# Changing an antibody against an XRE family regulator

The target was an XRE family transcriptional regulator from Eubacteriales, or possibly one domain of it: MALQKNLADSMAAIRTERKKSLSEFAEELSISRSSLQDILKGKSNPTLSTVELIAKQLEVDPLMLLSCSKSEMHATVYLAHLLDWFQQLSIEQQQEFAAAVDTLFAILIGHKKEGKL

The starting binder was an antibody Fv, with heavy and light variable domains: VH: EVQLVQSGPELKKPGASVKVSCKASGYTFTSKGLNWVRQAPGQGLEWMGWINVGTGAITYADDFKGRFVFSLDTSVSTAYLQISSLKAEDTAVYYCERSGSFDNWGQGTLVTVSS VL: DIQVTQSPSSLSASVGDRVTITCITSTDIKFYLNWYQQKPGKVPKLLISGADKLQPGVPSRFSGSGSGTDFTLTISSLQPEDVATYYCLQNNEDPDTFGQGTKVEIK

Folding the sequences together gives this model.
Amino acid sequence: MALQKNLADSMAAIRTERKKSLSEFAEELSISRSSLQDILKGKSNPTLSTVELIAKQLEVDPLMLLSCSKSEMHATVYLAHLLDWFQQLSIEQQQEFAAAVDTLFAILIGHKKEGKL
Amino acid sequence: EVQLVQSGPELKKPGASVKVSCKASGYTFTSKGLNWVRQAPGQGLEWMGWINVGTGAITYADDFKGRFVFSLDTSVSTAYLQISSLKAEDTAVYYCERSGSFDNWGQGTLVTVSS
Amino acid sequence: DIQVTQSPSSLSASVGDRVTITCITSTDIKFYLNWYQQKPGKVPKLLISGADKLQPGVPSRFSGSGSGTDFTLTISSLQPEDVATYYCLQNNEDPDTFGQGTKVEIK
């Protein structure tokens, strides 16, 4: 129930951003109009294989489509993608990035202790 | 140039069948779906349904479930509308239309059903 | 099915007049509304997609606006070649549904 709603909400948001009619989105996903409408209304319980196929056609991470919480899961999904990108960097670049992140966390922790955040 | 060329007018008796063709050119036929739209004489446009040319998946509007059949022959880039058990109220112009941002209509096929 | 009601059913206006046609839908369709023009004896032509996106080759006197359930097609200065019947279509939900049409004539 929650995952079906999350999938519906995520796909509706992508559809709205890409400005696709029901037919155009069904074409992009290689699924029927009726299947797509059922998913968008939260009435479908597709298989994980179906979700992976949809994610592939949309060129997005399947985890993004199944986010449990809008704000928290968006951040988690973006961090996962950032970690994939991070692993492609050289060791020197990875060390530079990690040092910058440590600096940002130190700033945030400092502000939180002062009650400014 | 994108073109949708439909078959010529048909005169039929009640109870007969008709098959309207819609031949596409100027684009990859399987890349875009096709709508079928009906217009009875002096009346407005009716959406009949849609076919995903790439997968063959079909949606019919409720009033067109039954006697109306969409089909494809991708080897000749052609879509078909077949109407069986023709009735007088099936008299109309039938259009194929390529959906999406690049709107293209066939010229229409008049099907006349009379005794 | 989503009901799409056009108004007016017909109108008559002078060359140069501003013409407004309205479509109202029974449920929220966001911006998934197209406007079509059908000149007498001709095939329909898409003027506007996505409520407000003017199609290439369509004169700038045509514009679309609205979202949700209320949509408007405007012809800022009516020309003789704009004599036609205008249709809206919602393509947010299955089945797609046309409005009943608005016939525009010159006085």

The site ran from target R15 to K41, across helices and loops. The light chain met a basic stretch around target R15, K19 and K20, the heavy chain covered target S23, E27, S30 and S32, and both reached target R33.

Nothing was tested at the bench: all structures and binding outcomes were computed. Antibody residues are labelled heavy or light and numbered sequentially along each chain. Each mutant was made from, and compared with, the best design so far, called the incumbent.

## Light Y32->K + light D96->S

Light Y32 lay against target R15, K19, K20 and S21, hydrogen bonding to the R15 and K20 backbones, while light D96 formed a salt bridge with target R33. With lysine and serine in their places, predicted affinity decreased sharply. No reliable complex emerged, and either change could have been responsible.

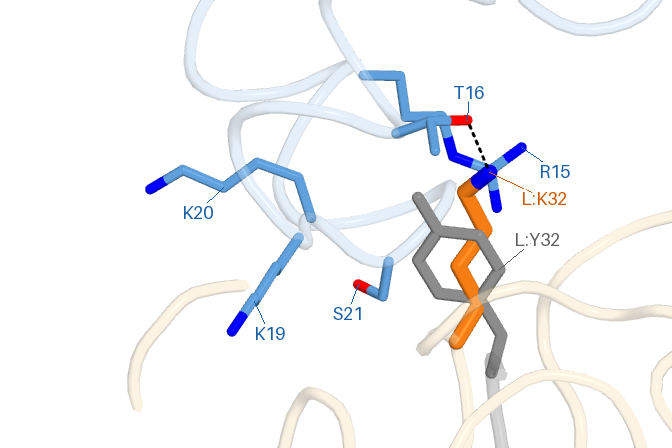
Light Y32->K, with the old side chain gray, the new one orange, and target R15, T16, K19, K20 and S21 blue. These views use one predicted model apiece and draw its polar contacts as dashes; the text follows the consensus of the predictions, so the two can differ.

## Heavy N52->S + light D96->N

This mutant shortened heavy N52, which grazed target A26 and E27, and neutralized light D96, the partner of target R33. It badly underperformed in silico and could not be placed with confidence. The lost charge was a plausible cause, though not isolated here.

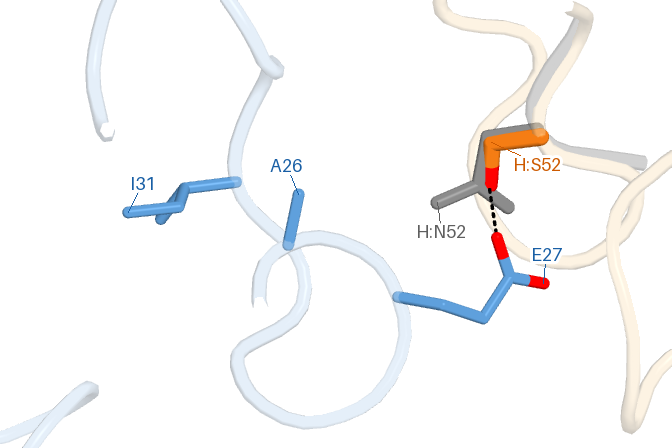
Heavy N52->S beside target A26, E27 and I31.

## Heavy S99->T

Heavy S99, in CDR-H3, only brushed target E27. Threonine was predicted to boost binding, and this mutant became the incumbent. The new residue lightly touched target S23, E24 and E27. Its extra methyl group may have filled a little space, but such faint contacts explain little.

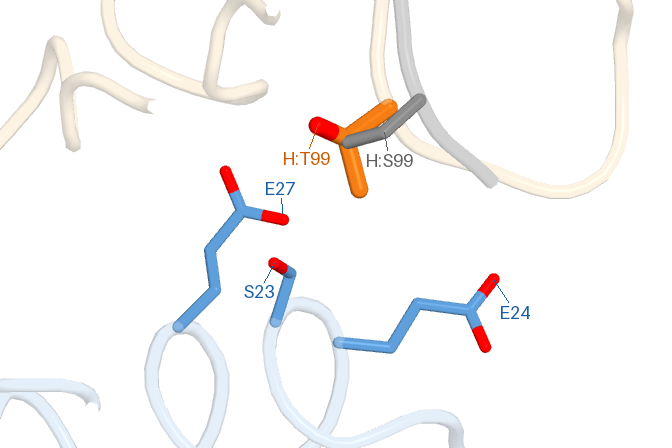
Heavy S99->T beside target S23, E24 and E27.

## Heavy G33->R + light D94->E

The backbone of heavy G33 hydrogen bonded to target E27. Light D94 made a salt bridge with target R33 and a backbone hydrogen bond to target Q37. Substituting arginine and glutamate was predicted to diminish binding greatly, leaving no dependable pose. Either larger side chain could have crowded the interface.

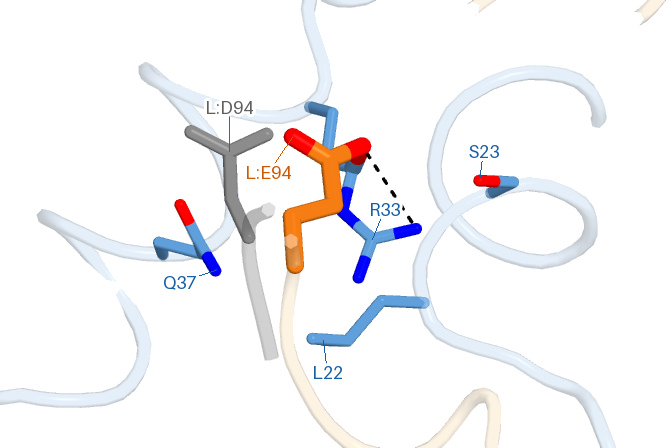
Light D94->E among target L22, S23, R33 and Q37.

## Light D96->Q

Light D96, paired with target R33, was changed alone to glutamine. Predicted affinity fell steeply, and the binding geometry became uncertain. Glutamine can hydrogen bond but is longer and uncharged, suggesting that the arginine needed a short, acidic partner here.

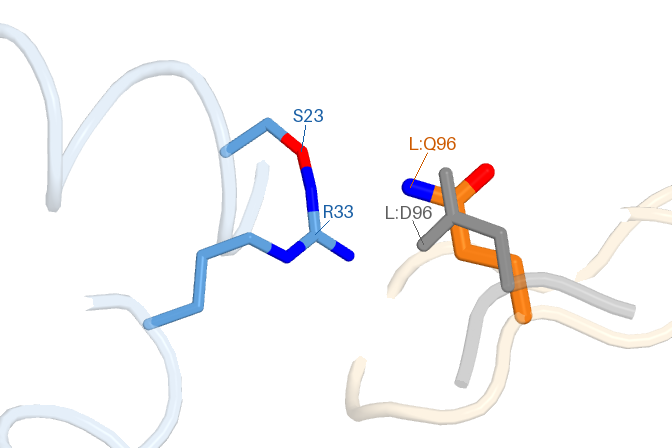
Light D96->Q near target S23 and R33.

## Light E93->I + light D94->W

Hydrophobic residues replaced light E93 and D94, which formed salt bridges with target K41 and R33, respectively. The mutant underperformed by a wide margin in silico, with no convincing arrangement on the target. Removing two acids that faced basic residues probably hurt, as might the bulk of tryptophan.

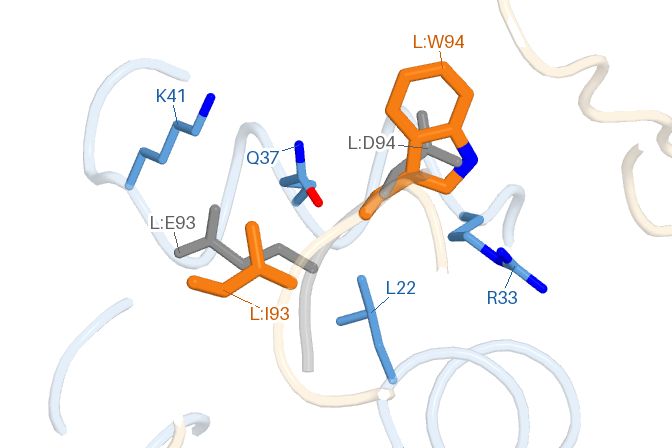
Light E93->I + light D94->W with target L22, R33, Q37 and K41.

## Heavy T55->Q

Heavy T55 had no consistent target contact in the incumbent. Glutamine left predicted affinity about the same and was not kept. It reached target S30 and I31 and hydrogen bonded to the S30 backbone. Elsewhere, heavy A57 met target S32 and light K30 hydrogen bonded to target T16. The cost of ordering a flexible, polar side chain may have offset these gains.

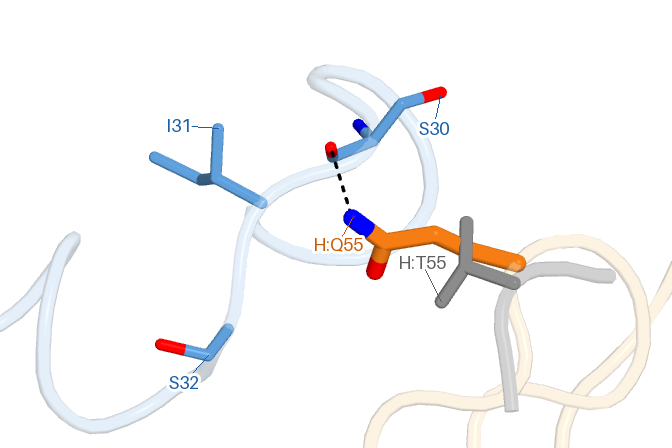
Heavy T55->Q beside target S30, I31 and S32.

## Heavy W50->N + light D96->Y

Heavy W50 rested against target S23, E27 and R33, the arginine also held by light D96. Changing them to asparagine and tyrosine brought a large decrease in predicted affinity. No trustworthy structure resulted, perhaps because target R33 lost both an aromatic neighbor and a countercharge.

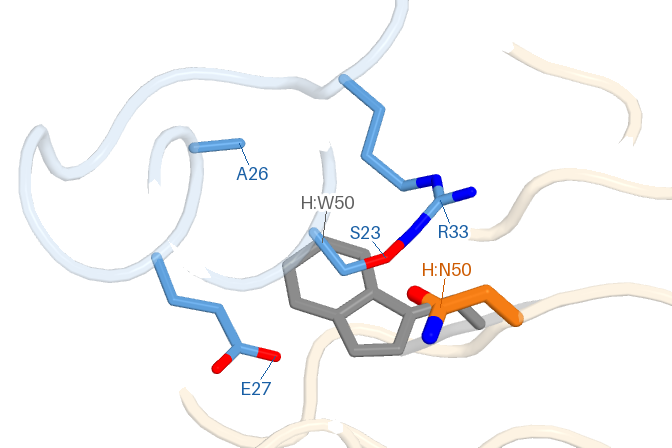
Heavy W50->N with target S23, A26, E27 and R33.

## Heavy W50->T

Here threonine replaced the heavy-chain tryptophan spanning target S23, E27 and R33, with nothing else changed. This was predicted to diminish binding severely, and the antibody found no clear placement. A small side chain apparently could not supply the ring's broad packing surface.

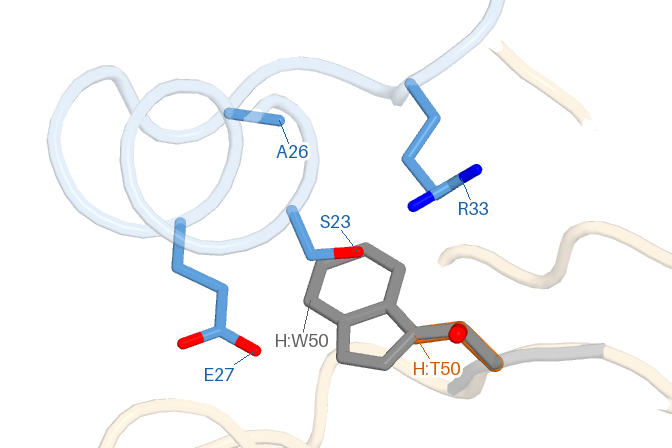
Heavy W50->T facing target S23, A26, E27 and R33.

## Light N92->Q + light P95->N

Light N92 hydrogen bonded to target R15 through both backbone and side chain, and light P95 skimmed target R33. The double mutant underperformed in silico. Light Q92 kept only the backbone bond, while light N95 remained marginal. Light D94 gained hydrogen bonds but switched its salt bridge from target R33 to K41, which light E93 released. Either change could have rearranged CDR-L3.

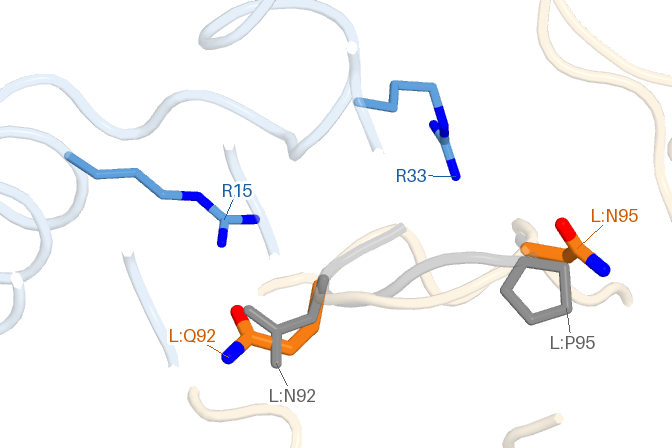
Light N92->Q + light P95->N near target R15 and R33.

## Heavy T99->R + light Y32->F

Arginine replaced heavy T99, in faint contact with target S23, E24 and E27, while phenylalanine removed the hydroxyl of light Y32, bonded to the target R15 and K20 backbones. Predicted affinity dropped far below the incumbent's. Without a reliable complex, contacts could not show which change was responsible.

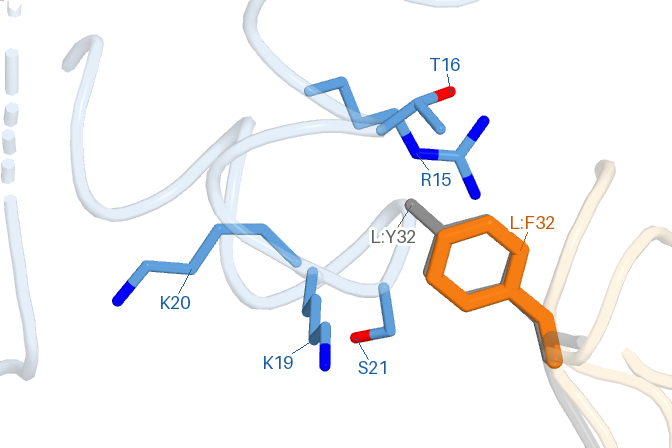
Light Y32->F beside target R15, K19, K20 and S21.

## Heavy T55->I + light Y32->F

The same change at light Y32, against target R15 and K19 through S21, was paired with isoleucine at heavy T55, which lacked a steady partner. This mutant outperformed the incumbent in silico and replaced it, carrying heavy T99 along.

Heavy I55 nestled against target S30 and I31, and light F32 preserved the ring's packing without its hydrogen bonds. Heavy W50 gained contact with target A26 and heavy A57 with target S32, although light K30 came near the similarly charged target R15. Better packing may explain the gain, but neither change was isolated. The result also suggested that heavy R99 had been the previous mutant's main liability.

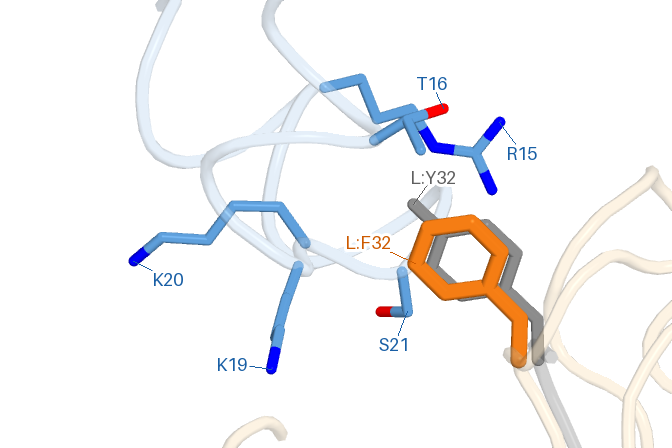
Light Y32->F with target R15, T16, K19, K20 and S21.

## Light F32->L

Light F32 covered target R15, K19, K20 and S21. With leucine, predicted affinity decreased. Only the target K20 and S21 contacts survived there, and light E93 lost its salt bridge to target K41. A flat ring probably suited the long carbon stems of arginine and lysine better.

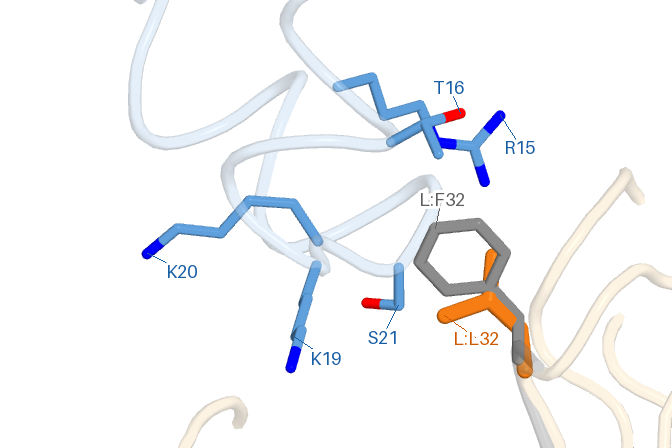
Light F32->L beside target R15, K19, K20 and S21.

## Heavy T59->L + light N92->K

Heavy T59 leaned on target R33, and light N92 hydrogen bonded to target R15. Leucine and lysine together were predicted to diminish binding greatly, and the pose was unresolved. Repulsion between the lysine and target R15 was one possibility, and crowding by leucine another.

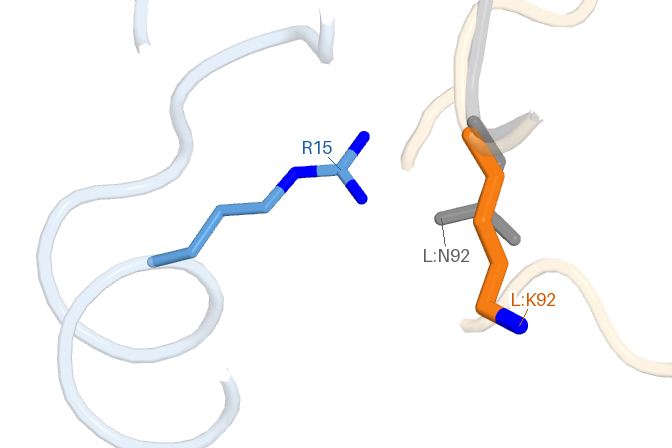
Light N92->K next to target R15.

## Heavy G33->E + heavy T59->E

Glutamates replaced heavy G33, whose backbone bonded to target E27, and heavy T59, which touched target R33. In silico, the mutant underperformed heavily. Heavy E33 formed a salt bridge with target R33, as did heavy K32 with target E27. However, heavy E59 had no stable contact, heavy W47 lost target R33, and heavy W50 lost target S23 and A26. The new charge pairs seemingly could not repay the disrupted packing.

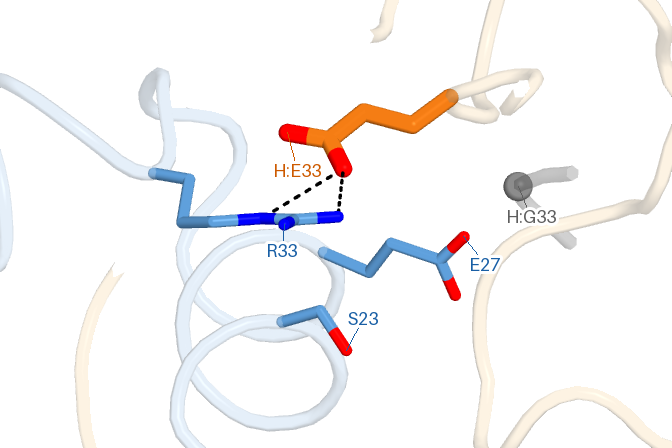
Heavy G33->E among target S23, E27 and R33.

## Heavy N52->H + light K53->T

In this incumbent, heavy N52 hydrogen bonded to the target I31 backbone, while light K53 had no lasting target contact. Histidine and threonine left predicted binding essentially unchanged, so the incumbent stayed. Heavy H52 bonded to the target A26 backbone and touched target E27, perhaps an even trade. Light T53 remained unengaged.

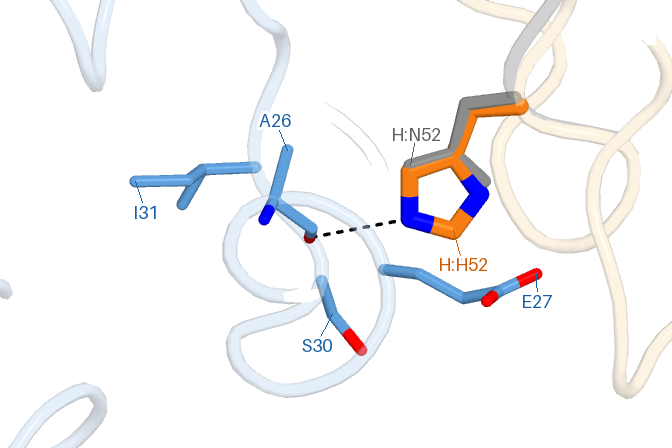
Heavy N52->H near target A26, E27, S30 and I31.

## Light F31->A + light D96->S

Light F31 sat against target T16 and K19, and light D96 paired with target R33. Trimming them to alanine and serine sharply decreased predicted affinity and gave no credible pose. Losing the acid might have been enough, so the ring's importance remained open.

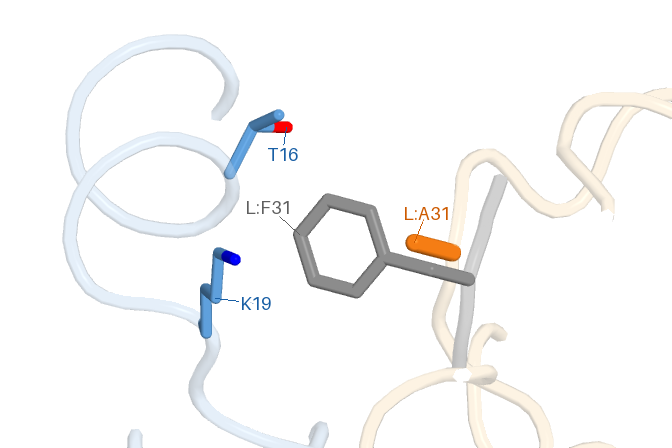
Light F31->A beside target T16 and K19.

## Heavy K32->Y

Heavy K32 made only glancing contact with target E27. Tyrosine was predicted to diminish binding, despite making a backbone hydrogen bond to that glutamate. The contacts did not explain this, though lysine may have supplied longer-range attraction.

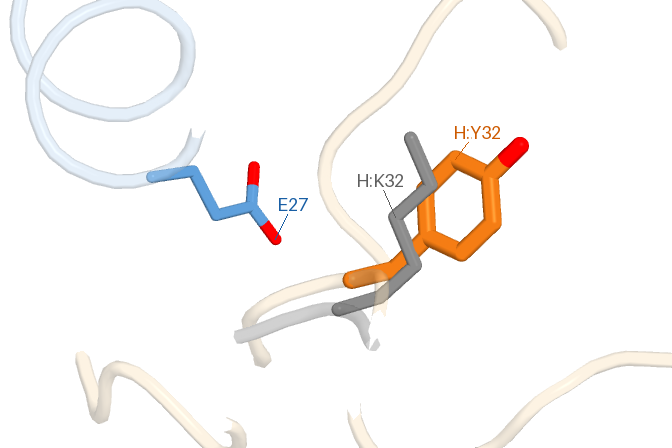
Heavy K32->Y next to target E27.

## Heavy T55->I + heavy S99->T + light Y32->F

The best design carried these three changes and far outperformed the start in silico, although its predicted interface was only moderately confident.

Its sequence was: VH: EVQLVQSGPELKKPGASVKVSCKASGYTFTSKGLNWVRQAPGQGLEWMGWINVGIGAITYADDFKGRFVFSLDTSVSTAYLQISSLKAEDTAVYYCERTGSFDNWGQGTLVTVSS VL: DIQVTQSPSSLSASVGDRVTITCITSTDIKFFLNWYQQKPGKVPKLLISGADKLQPGVPSRFSGSGSGTDFTLTISSLQPEDVATYYCLQNNEDPDTFGQGTKVEIK

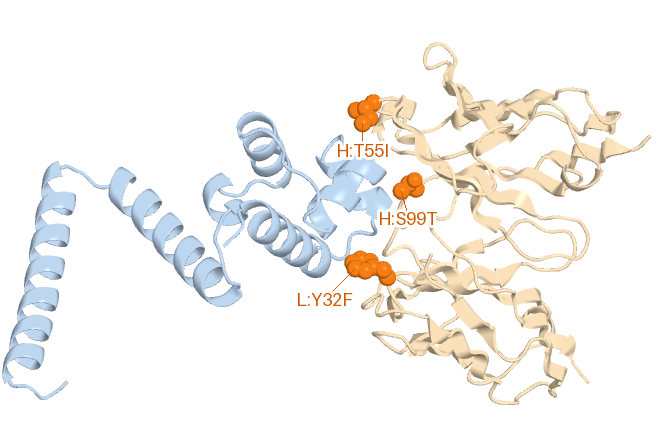
The whole final complex, with the target pale blue, the binder pale orange and the changed side chains as orange spheres.

## What this target wants

The predictions favored surrounding target R33 with acidic and aromatic side chains. Single changes supported aspartate at light 96 and tryptophan at heavy 50 most clearly. Paired changes, less conclusively, argued for keeping light D94 by target R33, light E93 by target K41, light N92 by target R15 and heavy G33 by target E27.

Around that core, the predictions favored an aromatic ring at light 32, where the hydroxyl appeared dispensable, threonine at heavy 99, and lysine over tyrosine at heavy 32. Isoleucine at heavy 55, against target S30 and I31, was favored in combination with light F32.

They disfavored removing the CDR-L3 acids, shrinking the rings at heavy 50 or light 32, and probably placing long charged side chains at heavy 33, heavy 99 or light 92. Extra hydrogen bonds or salt bridges alone did not guarantee better predicted binding.